Target (tRNA-uridine aminocarboxypropyltransferase, from Bdellovibrionota): MNLCLKCRRRNLTCVCALLKPFKTTSRFIILMHPMEFKKEKVGTGRFSHLILENSKVVVDVGFDENAEFQAILNDPEYESYVLYPGVEPIDLGTDVLAQKVTKKAQFIVIDGTWPCAKKMMKLTTSLHHVPRVSFKSDRISEFKVKHQPMPGCLSTVESIHQVLLDLNRMGMENTNPAHENLMDVFRHTVNQQMDLAKDPSRQGYRKKPFSLPENRKISKKWEGRLLFFKESGE
Starting binder, a minibinder of 82 residues: MSEEDLEDLEDFIEVNEYYVDDITEEELEEIEDYFKEDLTGEQLQRFLNIYYKLGDPYVILDFLERKRRGEDVIENFYEIYE

Structure prediction before any mutation:
């Protein structure tokens, strides 16, 4: 299967013609979990990087011994903020960040599912003292190809877009309407993925079922173990 | 297993559910039961470290197939991927 060298998607689903790169004063640092970097389906962190001219991608699970990331974190040109929940994050819905910064900000965004992001944060102790930023979570994710994410969980590209909306409101950036390209490309990829999911000729990884349906027994442990995909009526 | 190990196992199950497109609830249960019942916390953490750095979630399906055939899957996993 041929991959595009820029967006690293299959050439059939390449998005490079849709990208309209733009520059920001702030820098975006996308810490990408290996599961996100290597996956073949929609990866929003990678094309976000291609659209954000002032951005970097670093791939690892723990970053304390990652020399590239440590150099980024110690770059004196930028003040670092991590987009992650926690005690007393700076609320991007207010003007607090604009009043606090003394030089250019860089925003560290963790690109992975919530379990992967938790592991990355746990293992990266050099991020534990970096000030945290957050935004209000009433925005509903448009990432509908998979099961519904938990309320307030946005994809990486949606999180970056929301940060840019807040930075524009604060006067720290002037990127409207260029930053809408993030969402335009994202919506395009979601539509592509939905169209592929309807294709009856599509084959998954496995060619055979692993277990016989009629012999399966559901464990009592299953009922309480996950933050759940609720079926209709539950 | 410690409480932290059990949380990491629950997270691992969620990762499989997200990244392995056609994995079933029965398969997720089989993985969880094996890891809880047959591994120490140290074995779990060693496995997870390798698994996450590989970045290929589908290795879990080969793991299950080998388990069903009666192989010593945890030692084979370390030998193959470490």
């Amino acid at each position: 299967m041929n991959l595009c060298l820029k967006c690293r998607r299959r050439n059939l689903t390449c998005v490079c013609a849709l990208l309209k790169p733009f520059k920001t004063t702030s820098r975006f640092i996308i810490l990408m979990h290996p599961m996100e970097f290597k996956k073949e389906k929609v990866g929003t962190g990678r094309f976000s990087h291609l659209i954000l001219e002032n951005s970097k991608v670093v791939v690892d699970v723990g970053f304390d011994e990652n020399a590239e990331f440590q150099a980024i974190l110690n770059d004196p040109e930028y003040e670092s903020y991590v987009l992650y929940p926690g005690v007393e994050p700076i609320d991007l819905g207010t003007d607090v960040l604009a009043q606090k910064v003394t030089k250019k900000a860089q925003f560290i965004v963790i690109d992975g599912t919530w379990p992967c992001a938790k592991k990355m944060m746990k293992l990266t102790t050099s991020l534990h003292h970096v000030p945290r930023v957050s935004f209000k979570s009433d925005r509903i994710s448009e990432f509908k190809v998979k099961h519904q994410p938990m309320p307030g969980c946005l994809s990486t590209v949606e999180s970056i877009h929301q940060v840019l909306l807040d930075l524009n409101r604060m006067g720290m950036e002037n990127t409207n309407p260029a930053h809408e390209n993030l969402m335009d490309v994202f919506r395009h990829t979601v539509n592509q993925q939905m169209d592929l999911a309807k294709d009856p000729s599509r084959q998954g990884y496995r060619k055979k079922p692993f277990s016989l349906p009629e012999n399966r027994k559901i464990s009592k442990k299953w009922e309480g173990r996950l933050l759940f995909f609720k079926e209709s009526g539950e | 297993m410690s409480e932290e190990d059990l949380e990491d196992l629950e997270d691992f199950i969620e990762v499989n559910e997200y990244y392995v497109d056609d994995i079933t609830e029965e398969e997720l249960e089989e993985i969880e039961d094996y890891f809880k019942e047959d591994l120490t916390g140290e074995q779990l953490q060693r496995f997870l470290n390798i698994y996450y750095k590989l970045g290929d979630p589908y290795v879990i399906l080969d793991f299950l197939e080998r388990k069903r055939r009666g192989e010593d899957v945890i030692e084979n996993f370390y030998e193959i991927y470490e």

The structures and binding outcomes described here were all computed, not measured, and any of them may be mistaken.

## Candidate 1: E25D

Binding to the target under E25D was predicted to be preserved, and the parent sequence, here the starting binder, was kept. Position 25 lies on the binder's helix 2. E25 had rested against the target's W222, whereas D25 lay against S219 instead. Both side chains are acidic, and the shorter one probably cost little because the charge was retained.

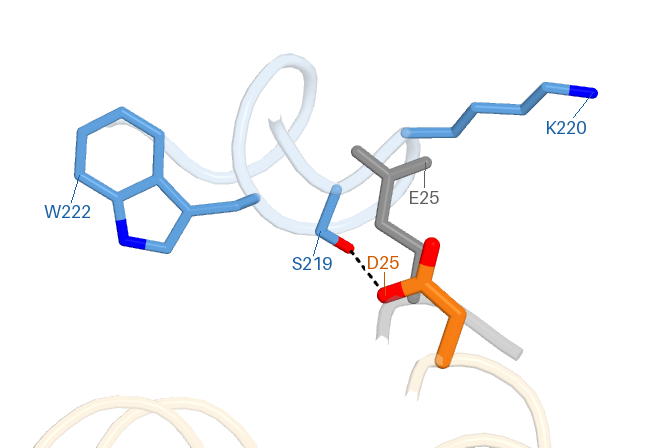
Close-up of E25D near target residues S219, K220 and W222, with the old side chain in gray, the new one in orange and the target in blue. Dashes in these pictures mark polar contacts in a single prediction; only those that persist from model to model count as bonds in the text.

## Candidate 2: D21E/E32Y

Predicted binding affinity following D21E/E32Y turned out higher, so this double mutant became the parent sequence. D21, in the loop after helix 1, had paired with the target's K41. The longer E21 formed a salt bridge with R202 instead and also touched G204 and F210. On helix 2, E32 had made no lasting contact, while Y32 lay against W222. An aromatic side chain plausibly suits that tryptophan better than a charged one, but the two substitutions were not separated.

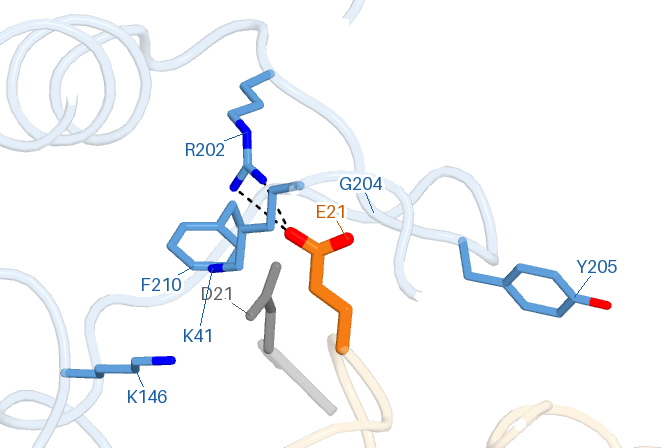
Close-up of D21E, with target residues K41, K146, R202, G204, Y205 and F210 drawn.

## Candidate 3: D11Y

Binding of the target by this binder after D11Y deteriorated greatly in the prediction, and the parent sequence stayed. On helix 1, D11 had touched P115 and formed a salt bridge with K118. Y11 reached more of the target, touching W114, P115, K118 and L227, and hydrogen-bonded to K118. The binder's D8 lost its salt bridge with K122, and E17 lost L227 and F228. The likeliest reason is that a neutral tyrosine could not replace the negative charge facing K118.

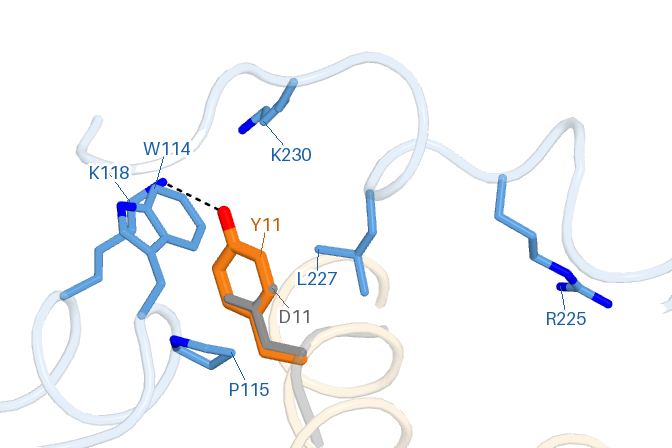
Close-up of D11Y, with target residues W114, P115, K118, R225, L227 and K230 drawn.

## Candidate 4: Y18F/E29R

Consequence of Y18F/E29R: binding was predicted to be much weaker, and the parent sequence was retained. Y18, on helix 1, had touched T113 and K146, but F18 kept only T113. On helix 2, E29 had hydrogen-bonded to S219, and R29 found no stable partner. The salt bridge from E21 to R202 was lost as well. Arginine may have been unwelcome near the target's basic K221 and R225, though the pairing leaves each substitution's share unknown.

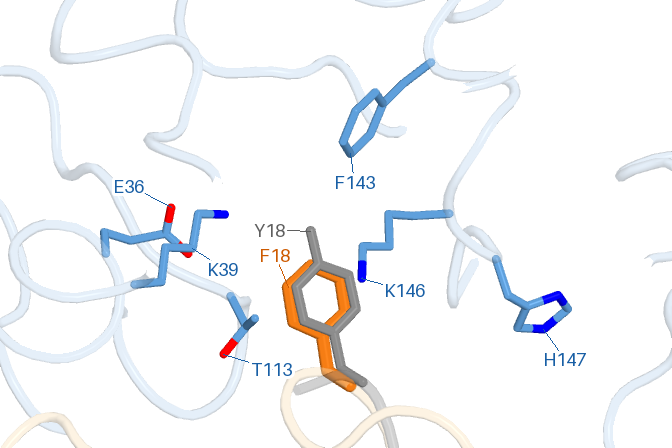
Close-up of Y18F, with target residues E36, K39, T113, F143, K146 and H147 drawn.

## Candidate 5: N16L

N16L: a better binder, according to the prediction, and the new parent sequence. Position 16 is on helix 1, yet neither N16 nor L16 made a lasting contact with the target. Nearby, V15 came to touch C116, and D22 lay against R206. These small changes do not clearly explain the gain. Leucine may have helped within the binder itself, but the contacts cannot show that.

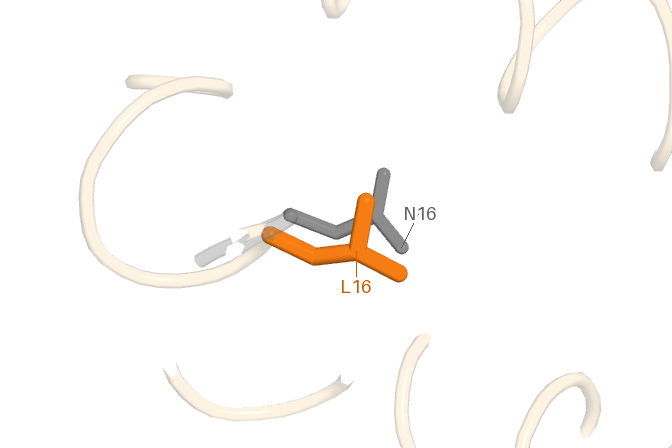
Close-up of N16L, where no target residue is close enough to be drawn.

## Candidate 6: Y32L/Y52W

Binding to the target under Y32L/Y52W was predicted to be severely impaired, and the parent sequence was kept. L32, on helix 2, lost the contact that Y32 had made with W222. On helix 3, W52 held on to H33 and added M35. Elsewhere, D8 lost K122, E21 lost R202, and D22 lost a hydrogen bond to the backbone of R206. Losing the aromatic partner of W222 is a plausible cause, but Y52W was never tried alone.

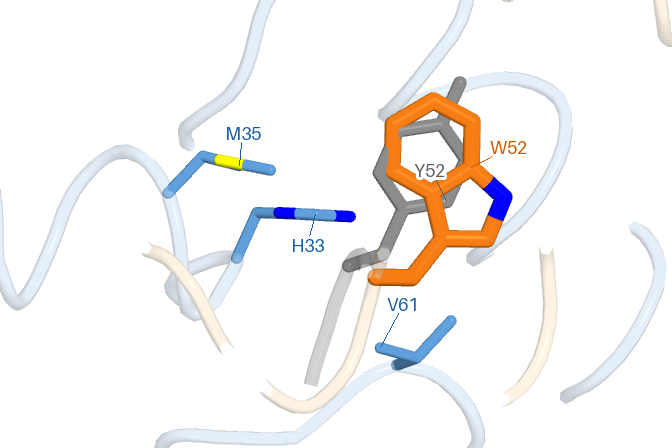
Close-up of Y52W, with target residues H33, M35 and V61 drawn.

## Candidate 7: E14L/G55L

Predicted binding affinity following E14L/G55L turned out far lower, leaving the parent sequence in place. On helix 1, E14 had rested against P115; L14 did the same and also touched R225. G55, in the loop before helix 4, had only grazed P34, M35 and K38, and L55 grazed K38 alone. D22 lost its salt bridge with R206. Removing a negative charge near a basic surface may have hurt, but the effects of the two substitutions cannot be told apart.

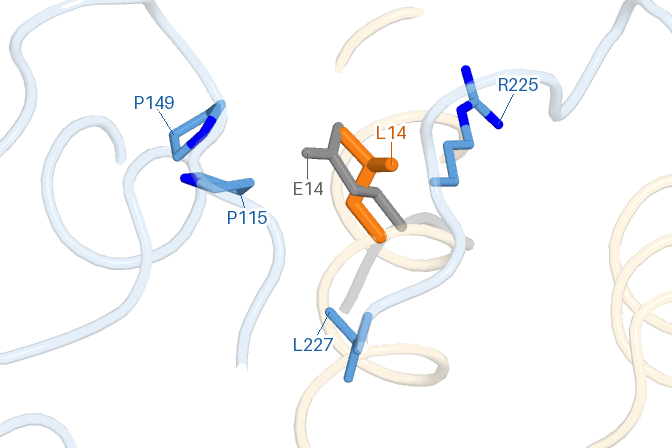
Close-up of E14L, with target residues P115, P149, R225 and L227 drawn.

## Candidate 8: E25D

Binding of the target by this binder after E25D, now made in the improved parent sequence, remained comparable in the prediction, and the parent was not replaced. E25 had touched I218 and S219 and hydrogen-bonded to both the backbone and the side chain of S219. D25 made no lasting contact. Since the outcome barely moved, those contacts probably contributed little.

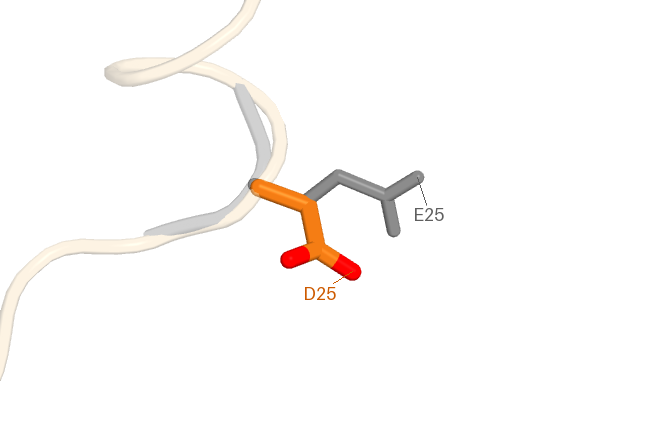
Close-up of E25D, with the old binder laid onto the new pose and no target residue close enough to be drawn.

## Candidate 9: Y51R

Consequence of Y51R: much weaker binding was predicted, and the parent sequence remained. Y51, on helix 3, had rested against M35, which R51 only brushed. V15 and Y52 moved onto M35, but D8 lost its salt bridge with K122 and D22 lost its own with R206. A charged arginine is probably a poor replacement for an aromatic ring against the nonpolar methionine.

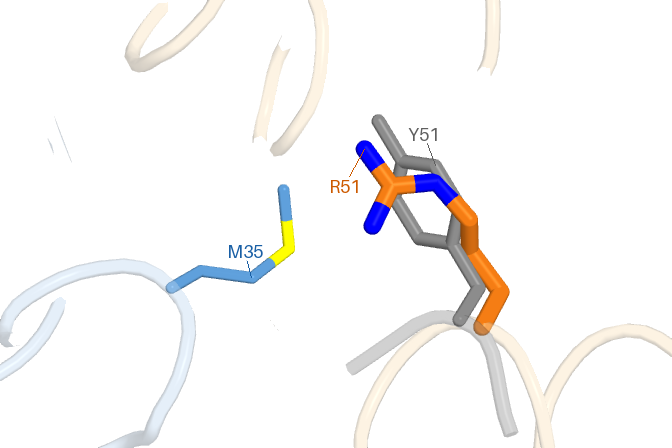
Close-up of Y51R, with target residue M35 drawn.

## Candidate 10: E7S/E29A

E7S/E29A: a worse binder, the prediction indicated, so the parent sequence was kept. On helix 1, E7 had formed a salt bridge with K118, which S7 could not. On helix 2, E29 had hydrogen-bonded to S219 and lain against W222, and A29 did neither. D22 also lost its salt bridge with R206. The shared theme is the loss of acidic side chains facing a basic target, although neither substitution was isolated.

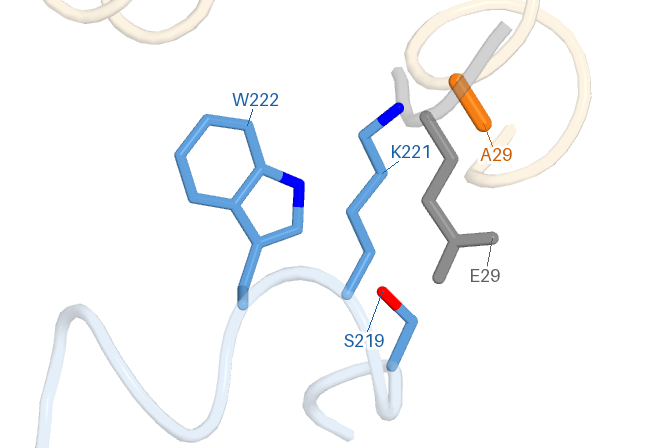
Close-up of E29A, with target residues S219, K221 and W222 drawn.

## Candidate 11: Y19E/L54F

Binding to the target under Y19E/L54F was predicted to be badly impaired, and the parent sequence was retained. On helix 1, Y19 had touched M35, E36, K39 and T113 and hydrogen-bonded to E36. E19 gained a salt bridge with K39, but its negative charge sat close to that of E36, a likely source of repulsion. On helix 3, the backbone of residue 54 kept its hydrogen bond to K38. L54F therefore left no obvious mark, though its effect was not separated.

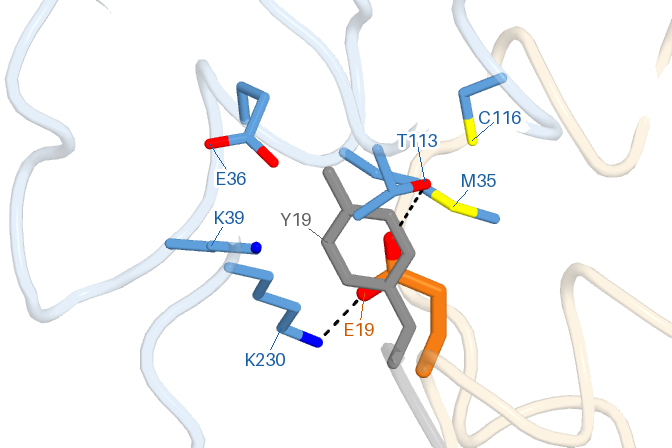
Close-up of Y19E, with target residues M35, E36, K39, T113, C116 and K230 drawn.

## Candidate 12: D11A

Predicted binding affinity following D11A turned out far lower, and the parent sequence stayed. A11 still touched P115 but had no salt bridge with K118, and D8 lost K122. D11Y had fared equally badly despite its wider contacts. What the two substitutions share is the missing negative charge, which is therefore the probable cause.

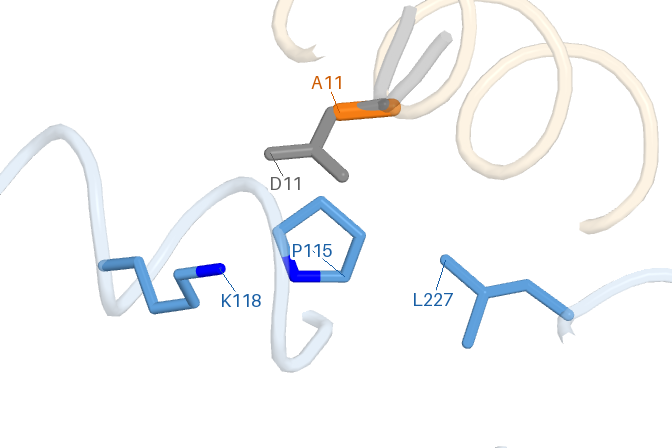
Close-up of D11A, with target residues P115, K118 and L227 drawn.

## Candidate 13: E27Q/E29L

Binding of the target by this binder after E27Q/E29L deteriorated in the prediction, and the parent sequence was kept. Both positions are on helix 2. E27 had formed a salt bridge with R206, which the neutral Q27 could not. L29 gave up S219 and W222 for R225. The binder also shifted on the target, and the salt bridges from E10 to R225 and from E21 to R202 were lost. Reduced negative charge is a reasonable explanation for the pair.

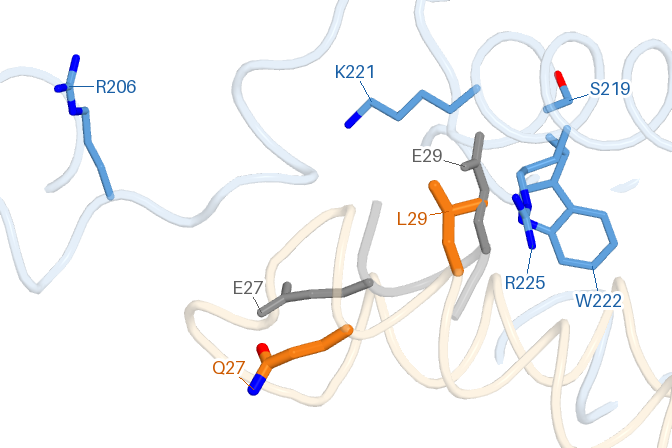
Close-up of E27Q and E29L, with target residues R206, S219, K221, W222 and R225 drawn.

## Candidate 14: E29L/Y51M

Consequence of E29L/Y51M: weaker binding was predicted, and the parent sequence remained. L29 kept neither S219 nor W222, and M51 only skimmed M35. V15 and Y52 picked up M35 as the binder shifted, but D8 lost K119, E10 lost R225 and E21 lost R202. Leucine could not supply the polar, charged character of E29, though Y51M may have contributed just as much.

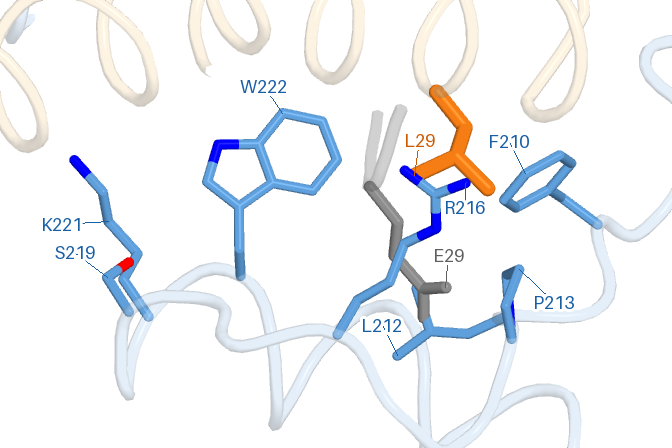
Close-up of E29L, with target residues F210, L212, P213, R216, S219, K221 and W222 drawn.

## Candidate 15: L28F/D33Q

L28F/D33Q: a worse binder by prediction, so the parent sequence was retained. Both positions are on helix 2. Neither L28 nor F28 made a lasting contact, whereas D33 had formed a salt bridge with K221 that Q33 lost. The binder shifted, and E21 lost R202 and F210. The missing charge at position 33 is the more visible explanation, but L28F cannot be excluded.

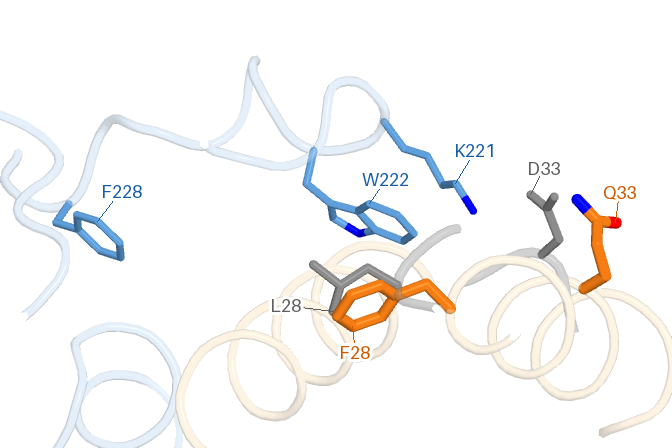
Close-up of L28F and D33Q, with target residues K221, W222 and F228 drawn.

## Candidate 16: F12L/P57A

Binding to the target under F12L/P57A was predicted to be improved, and this double mutant became the parent sequence. On helix 1, neither F12 nor L12 made a lasting contact with the target. On helix 4, A57 rested against M35 just as P57 had. D8 even lost its salt bridge with K122, so the contacts do not explain the gain.

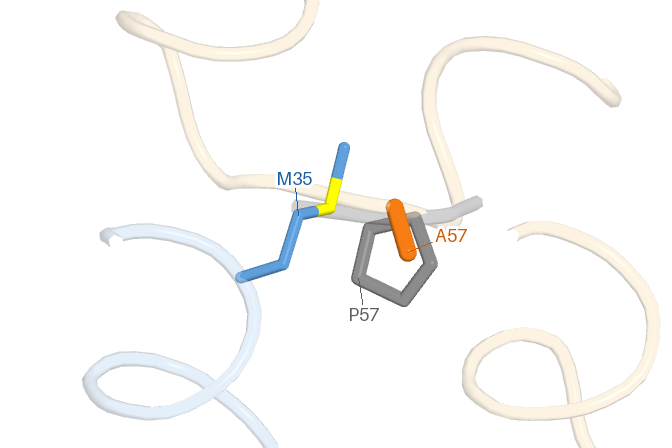
Close-up of P57A, with target residue M35 drawn.

## The best design

The overall best was this last parent sequence, which carries F12L, N16L, D21E, E32Y and P57A. It was predicted to bind far better than the starting binder.

Final binder: MSEEDLEDLEDLIEVLEYYVEDITEEELEEIYDYFKEDLTGEQLQRFLNIYYKLGDAYVILDFLERKRRGEDVIENFYEIYE

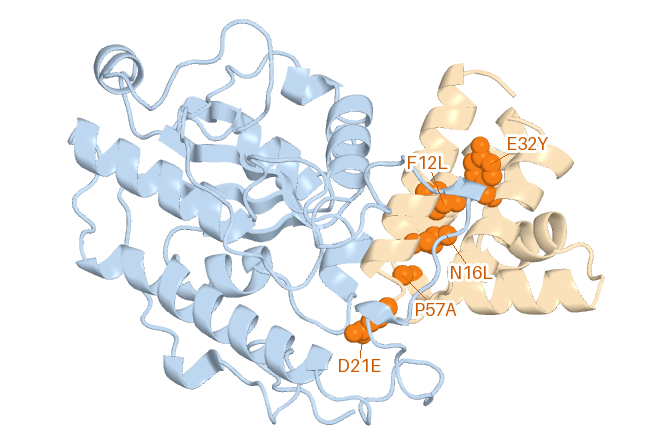
The whole final complex, with the target in pale blue, the binder in pale orange and the side chains that differ from the start as orange spheres.

## What this target wants from a binder

The predictions favor an acidic binder against this basic surface. On helix 1, D11 should stay negatively charged opposite K118, the best-supported lesson here, since tyrosine and alanine each failed alone. E4 and D8 face K122 and K119 in the final model. Farther along, E21, D22 and E27 meet R202 and R206, and D33 meets K221. Acidic residues look advisable there too, though the evidence comes from paired substitutions or from contacts alone. E29 also seems worth keeping: arginine, alanine and leucine all accompanied losses, but always with a second substitution. E25 is more forgiving, as aspartate served about as well twice.

Aromatic side chains suit a few places. Y51 against M35 should not become arginine, and Y32 against W222 is favored, though less certainly. Y19, set between E36 and K39, is probably better left neutral.

What to avoid, then, is removing acids that face lysine or arginine, and placing an acid beside E36. More contacts did not guarantee a better prediction, as D11Y showed, and N16L improved the prediction without touching the target at all.